The target was a bacterial cold-shock protein.

Target sequence: MSKEQGVVKWFNDAKGFGFIQRETGEDVFVHFRAIQGEGYRSLKEGQAVEFVVTTGDKGLQAEEVTKL

Starting nanobody, numbered sequentially along the chain: QVQLVESGGGLVQPGGSLRLSCVASGFTSSTYLIVTYGWFRQAPGKEREGLSKITADDDGVTSYSDSVKGRFTISRDNAKNTVYLQMNSLKPEDTAVYYCARIEIRYVRGEAPDYWGQGTQVTVSS

The two are predicted to dock like this:
Amino acid sequence: MSKEQGVVKWFNDAKGFGFIQRETGEDVFVHFRAIQGEGYRSLKEGQAVEFVVTTGDKGLQAEEVTKL
Amino acid sequence: QVQLVESGGGLVQPGGSLRLSCVASGFTSSTYLIVTYGWFRQAPGKEREGLSKITADDDGVTSYSDSVKGRFTISRDNAKNTVYLQMNSLKPEDTAVYYCARIEIRYVRGEAPDYWGQGTQVTVSS
């Protein structure tokens, strides 16, 4: 699994999900469960992140998301 | 038919503790939903604030806002379909109506219907 870098397009903190803009390809879904670390699992628009793209049941999703 | 019912609110002195409960009933499970329960609060004249979330799977992944981290703990009892919020070291600023919510994400296109309880009042006062 190769890691990618991208930028958070938007994240709804109340509902715990959003999308990451990739350098190439379609935006990828991110759930707060995939955010690495303890405590507050949230992202902000414009946040640079590193992640792995996997194919979930309904499409692409980000995993192992780390804030850069 | 579906519902969330909060309980455990009340009046407590500063420094005290309360445990809120949220019983979920009538919901259908599906392997294609990402289900999350959350605790939120709204004080008079303020916007609703998210406090904590927990996934409704075996992993039980949690998240806490900075305002409550270290003082509040979210947990779940699958056998009772109940989500808890243990609130310690309560302050007057914690006075608000507390709501339980269930968020069901079909993660394509950002669709995430949510369901809310009626709210339970927590008042922290001398």

All structures and binding changes described here were predicted by computation, not observed in experiments.

The first step, I103->V in the binder's CDR3, left the modelled interaction about as strong as before. I103 lay against the target's K15, and valine, one carbon smaller, kept that contact. The extra carbon appeared to matter little, and the starting sequence remained the working design.

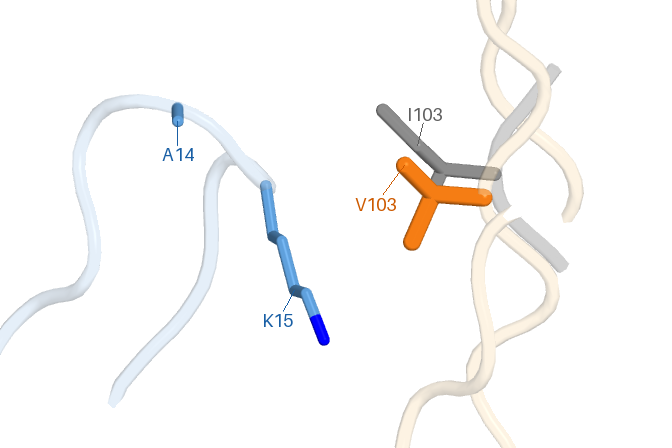
I103->V beside the target's A14 and K15, with the old side chain in gray, the new one in orange and target residues in blue. Only one of the repeated predictions is pictured each time, with dashes for its possible hydrogen bonds; the text goes by what most predictions agree on, which may be fewer bonds.

T36->I, in CDR1, was predicted to destabilize the complex severely. T36 had made a hydrogen bond to the target's H31 and rested against its F32. The variant could not be placed reliably on the target, so its contacts were unknown. Isoleucine is branched like threonine but has no hydroxyl, which made loss of the hydrogen bond a plausible cause. The mutation was dropped.

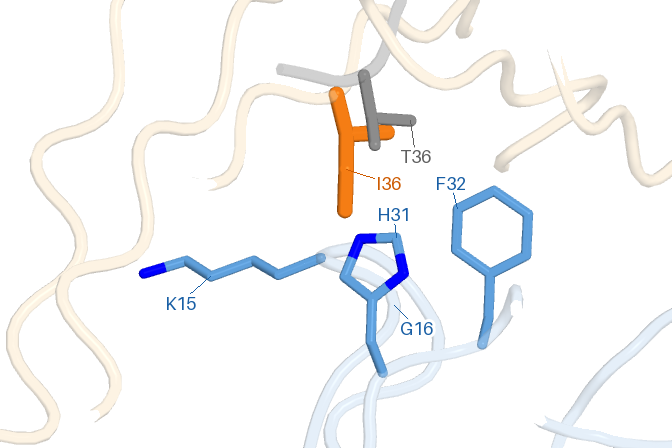
T36->I with the target's K15, G16, H31 and F32.

With Y107->E, in CDR3, predicted stability hardly changed. The tyrosine had leaned on the target's K58, whereas the glutamate found no lasting partner, despite carrying a charge opposite to the lysine's. This suggested that the ring's contact contributed little. The working design kept Y107.

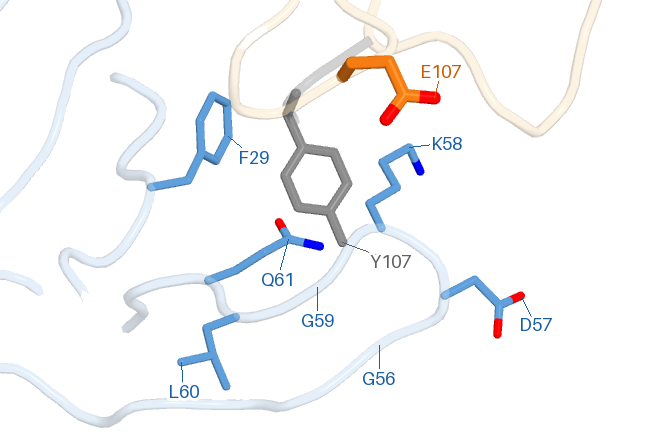
Y107->E near the target's F29 and the stretch from G56 to Q61.

The modelled interaction got much weaker with Y32->F, in CDR1. Y32 had packed against D57 and K58 in a target loop, and no trustworthy binding arrangement emerged for the variant. Because phenylalanine lacks only the hydroxyl, a polar group may have mattered beside these charged residues. No hydrogen bond from Y32 to the target was identified, however, so the contacts did not explain the size of the loss. The tyrosine stayed.

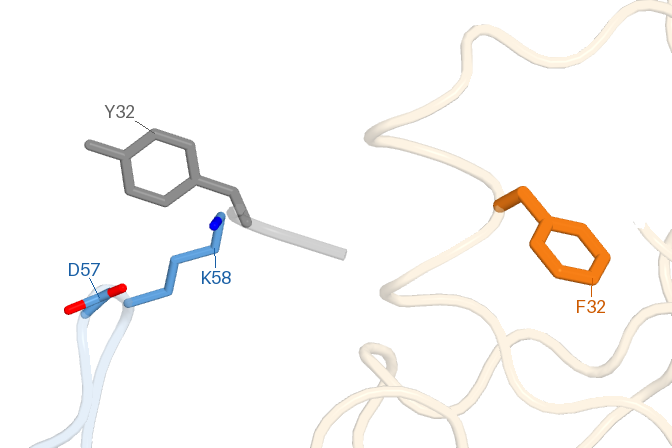
Y32->F laid onto the earlier design's pose, next to the target's D57 and K58.

Y107->F had no appreciable effect on the predicted stability of the complex. Where tyrosine had touched only the target's K58, phenylalanine also reached F29, G59 and Q61, and the backbone of the binder's T31 gained a hydrogen bond to K58. The broader contact brought no computed advantage, and the mutation was not adopted.

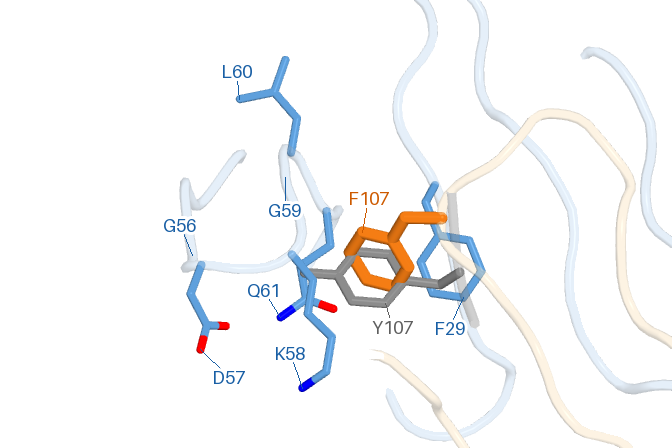
Y107->F among target residues including F29, K58, G59 and Q61.

Y107->P was predicted to stabilize the complex. Proline kept the contact with the target's K58 and added one with F29, and the backbone of the binder's T31 again bonded to K58. Phenylalanine had gained both features without benefit, so they could not account for the result by themselves. Proline restricts its own backbone and may have held CDR3 in a shape suited to this surface. The variant became the working design.

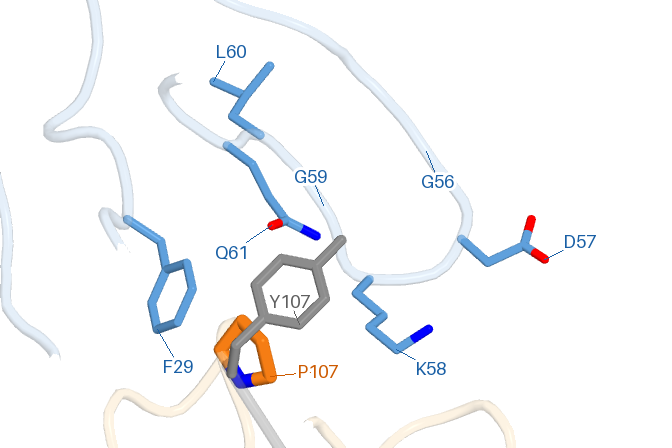
Y107->P facing the target's F29, K58 and neighboring residues.

In CDR2, V61->R made the modelled interaction far weaker. Valine had sat against two target arginines, R33 and R41. The new arginine still touched R33 and formed a hydrogen bond to its backbone, but it brought a positive charge close to R41. The binder also lost the salt bridge from D59 to R33 and the backbone hydrogen bond from T31 to K58. Repulsion and these losses probably outweighed the new bond, and V61 was retained.

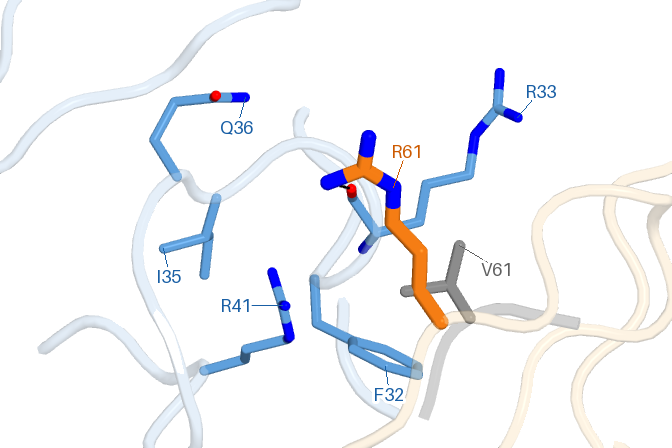
V61->R with the target's F32, R33, I35, Q36 and R41.

I103->V, now made in the design carrying P107, was again predicted to be neutral. Either side chain lay against the target's K15. Lysine has a long hydrocarbon stem below its charged tip, which could presumably accommodate both of these aliphatic partners. The working design continued with isoleucine.

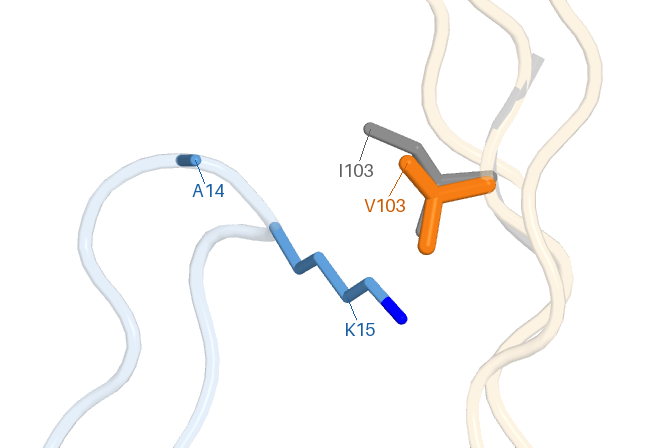
I103->V alongside A14 and K15 of the target.

The modelled interaction got stronger with R109->T, in CDR3. Neither arginine nor threonine made a persistent contact with the target, so direct contacts offered no explanation. Removing a positive charge may have helped a loop that bound near the target's K15 and K58, or threonine may have altered the loop's preferred shape. The mutation was carried forward together with P107.

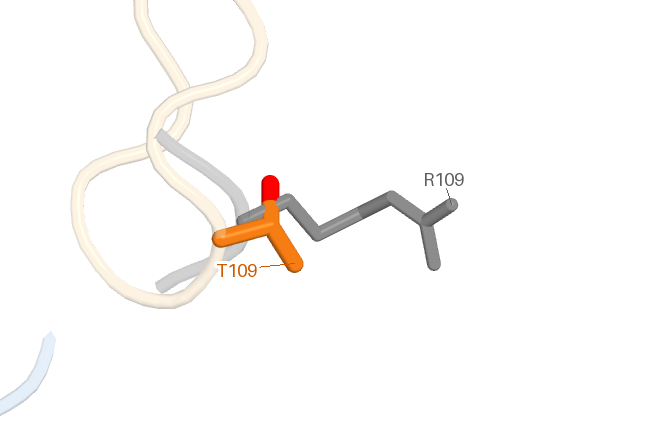
R109->T, with no target residue close enough to be drawn.

P107->E was predicted to destabilize the complex. Glutamate touched the target's K58 but formed no salt bridge and gave up proline's contact with F29, while the binder's V108 came to rest against K58. The result agreed with the earlier steps, in which glutamate had matched tyrosine and proline had surpassed it. The cost thus probably came from losing proline's shape and rigidity, and P107 stayed.

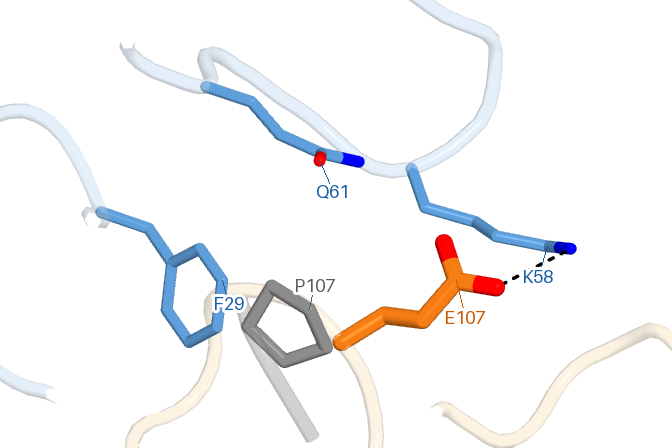
P107->E beside the target's F29, K58 and Q61.

T36->D strengthened the modelled interaction. Aspartate preserved the hydrogen bond to the target's H31, and its packing shifted from the target's F32 to that same histidine. A carboxylate is a good acceptor for a histidine NH, and its negative charge may also have suited a site rich in lysine and arginine. This reading fitted the earlier loss with isoleucine, which offered neither property. D36 joined P107 and T109 in the working design.

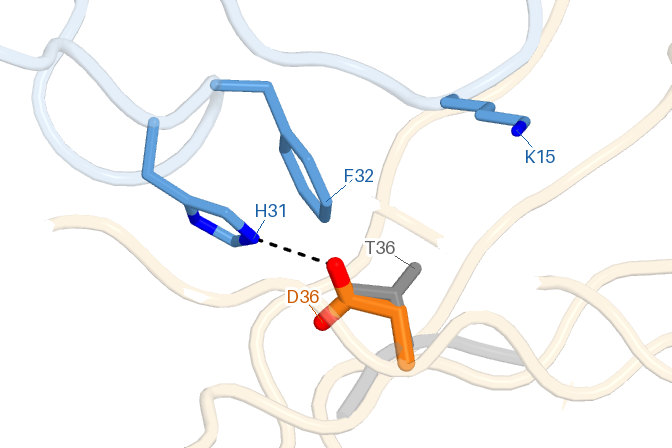
T36->D with K15, H31 and F32 of the target.

A large predicted destabilization followed A112->T, in CDR3. Alanine had lain against the target's F17 while its backbone made a hydrogen bond to K15. Threonine still reached F17, but the hydrogen bond disappeared. The larger, branched side chain probably displaced the binder's main chain from the position that bond required. The mutation was set aside.

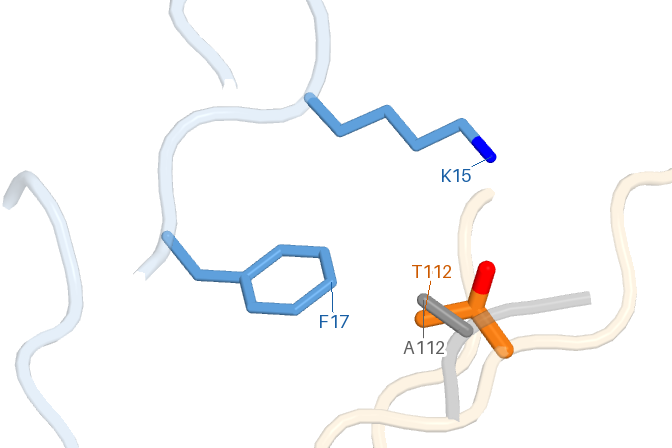
A112->T next to the target's K15 and F17.

With D36->I, the modelled interaction became much weaker. Isoleucine packed against both H31 and F32 of the target but could not hydrogen-bond to the histidine. Elsewhere, the binder's T62 lost its backbone hydrogen bond to the target's R41, and D59 gained a packing contact with R33. Isoleucine had now fared badly against both threonine and aspartate, supporting the inference that H31 needed a polar partner. D36 was kept.

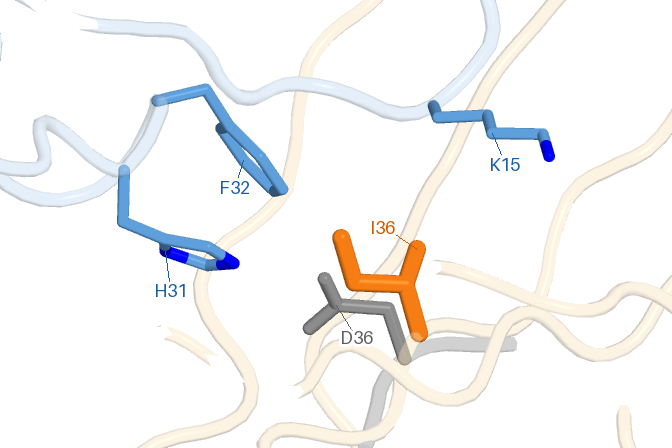
D36->I near the target's K15, H31 and F32.

A112->I was predicted to destabilize the complex greatly. Like threonine, isoleucine maintained the contact with the target's F17 and lost the backbone hydrogen bond to K15. A polar and a nonpolar replacement had produced the same defect, which pointed to their shared bulk and branching near the backbone as the likely cause. Alanine remained in the working design.

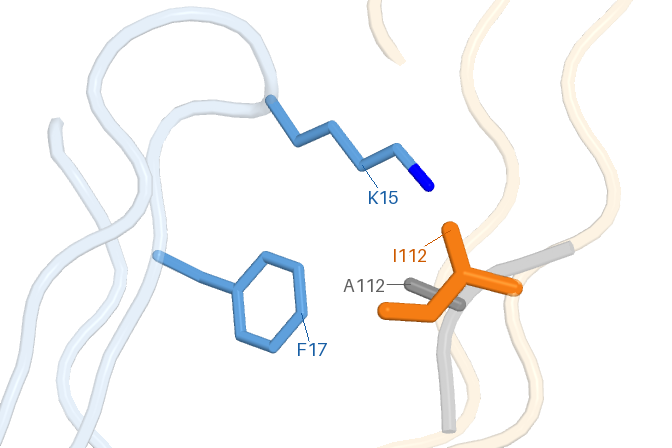
A112->I with K15 and F17 of the target.

Y32->H left the modelled interaction essentially unchanged. In this working design, Y32 only grazed the target's D57 and K58, and histidine just brushed K58. Histidine and tyrosine both have polar rings, which might explain why this replacement was tolerated when phenylalanine was not. Those two mutations were made in different backgrounds, though, so the comparison was uncertain. The histidine was not carried forward.

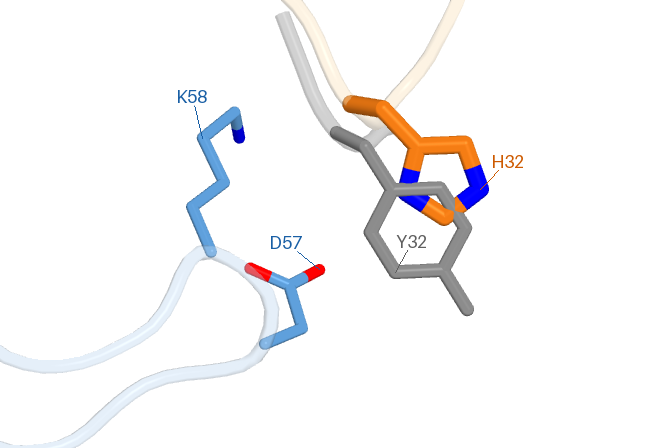
Y32->H beside the target's D57 and K58.

I105->N, in CDR3, sharply weakened the modelled interaction. Isoleucine had spanned F17 and F29, two aromatic residues on the target's strands. Asparagine touched only F29, and a new contact between the binder's P107 and the target's Q61 did not compensate. A polar amide was probably a poor cover for these rings, since it is costly to remove from water without a hydrogen-bonding partner. I105 stayed.

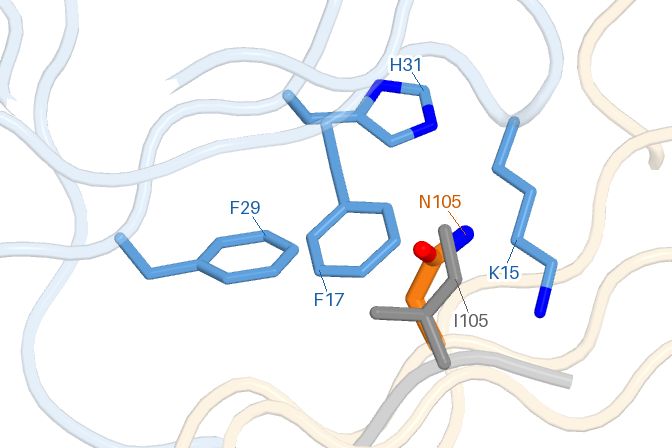
I105->N among the target's K15, F17, F29 and H31.

G110->L, also in CDR3, was predicted to make the complex less stable. Glycine had made only glancing contact with the target's F17 and F19, whereas leucine settled against F19. At the same time, the packing of the binder's D36 moved from the target's H31 to F32, and the binder's K53 lost contact with G16. Adding bulk or removing glycine's backbone freedom may have shifted the wider interface. The mutation was rejected.

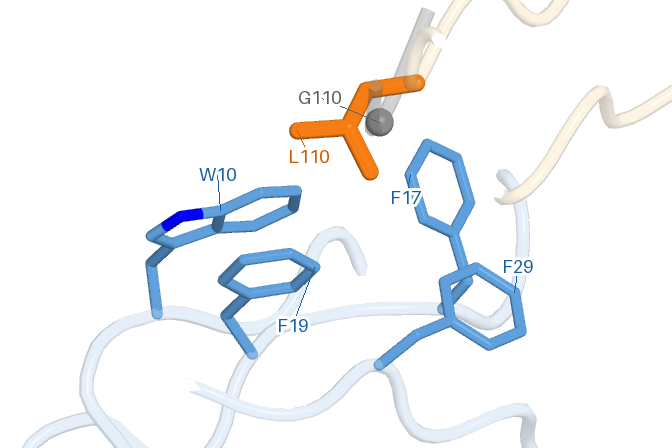
G110->L with the target's W10, F17, F19 and F29.

The best design overall carried T36->D/Y107->P/R109->T. Its modelled interaction was far stronger than that of the starting nanobody, and its interface was predicted with confidence.

Final sequence: QVQLVESGGGLVQPGGSLRLSCVASGFTSSTYLIVDYGWFRQAPGKEREGLSKITADDDGVTSYSDSVKGRFTISRDNAKNTVYLQMNSLKPEDTAVYYCARIEIRPVTGEAPDYWGQGTQVTVSS

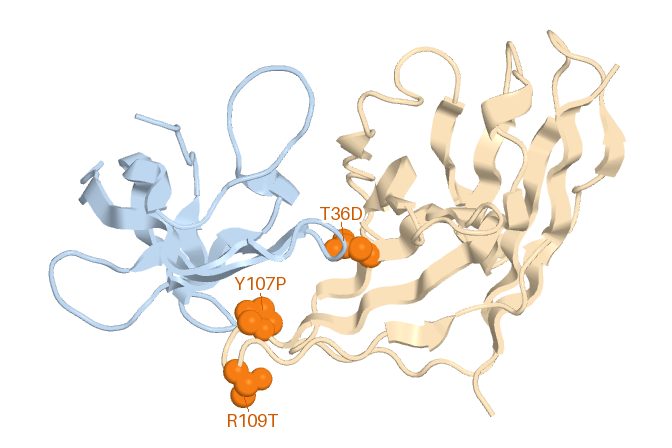
The whole final complex, with the target in pale blue, the binder in pale orange and the side chains that differ from the start as orange spheres.

Taken together, the predictions favored a binder that covered the target's exposed aromatic residues and complemented the positive charges around them. In CDR3, this meant a hydrophobic side chain at 105 across the target's F17 and F29, proline at 107 against F29 and K58, and a small residue at 112 whose backbone could bond to K15. Position 103 accepted isoleucine or valine. Glycine was preferred to leucine at 110, and threonine to arginine at 109. In CDR1, position 36 called for a hydrogen-bonding partner for the target's H31, with aspartate the best of those tried, while position 32 appeared to suit a polar ring.

The modelled interface also included salt bridges from the binder's D57 and D59 to the target's R33 and from D114 to K15, along with backbone hydrogen bonds from T31 to K58 and from T62 to R41. The binder's I34 lay on the target's F29, H31 and K58, and its K53, T55 and S63 gathered around F32. These binder positions were never varied, so their individual importance remained untested.

The predictions argued against arginine in place of valine at 61, beside the target's own arginines, as well as a nonpolar residue at 36, phenylalanine at 32, a polar residue at 105 and larger, branched side chains at 112. They gave no consistent reward for simply touching more of the target, and favored side chains that fitted while preserving the surrounding hydrogen bonds and salt bridges.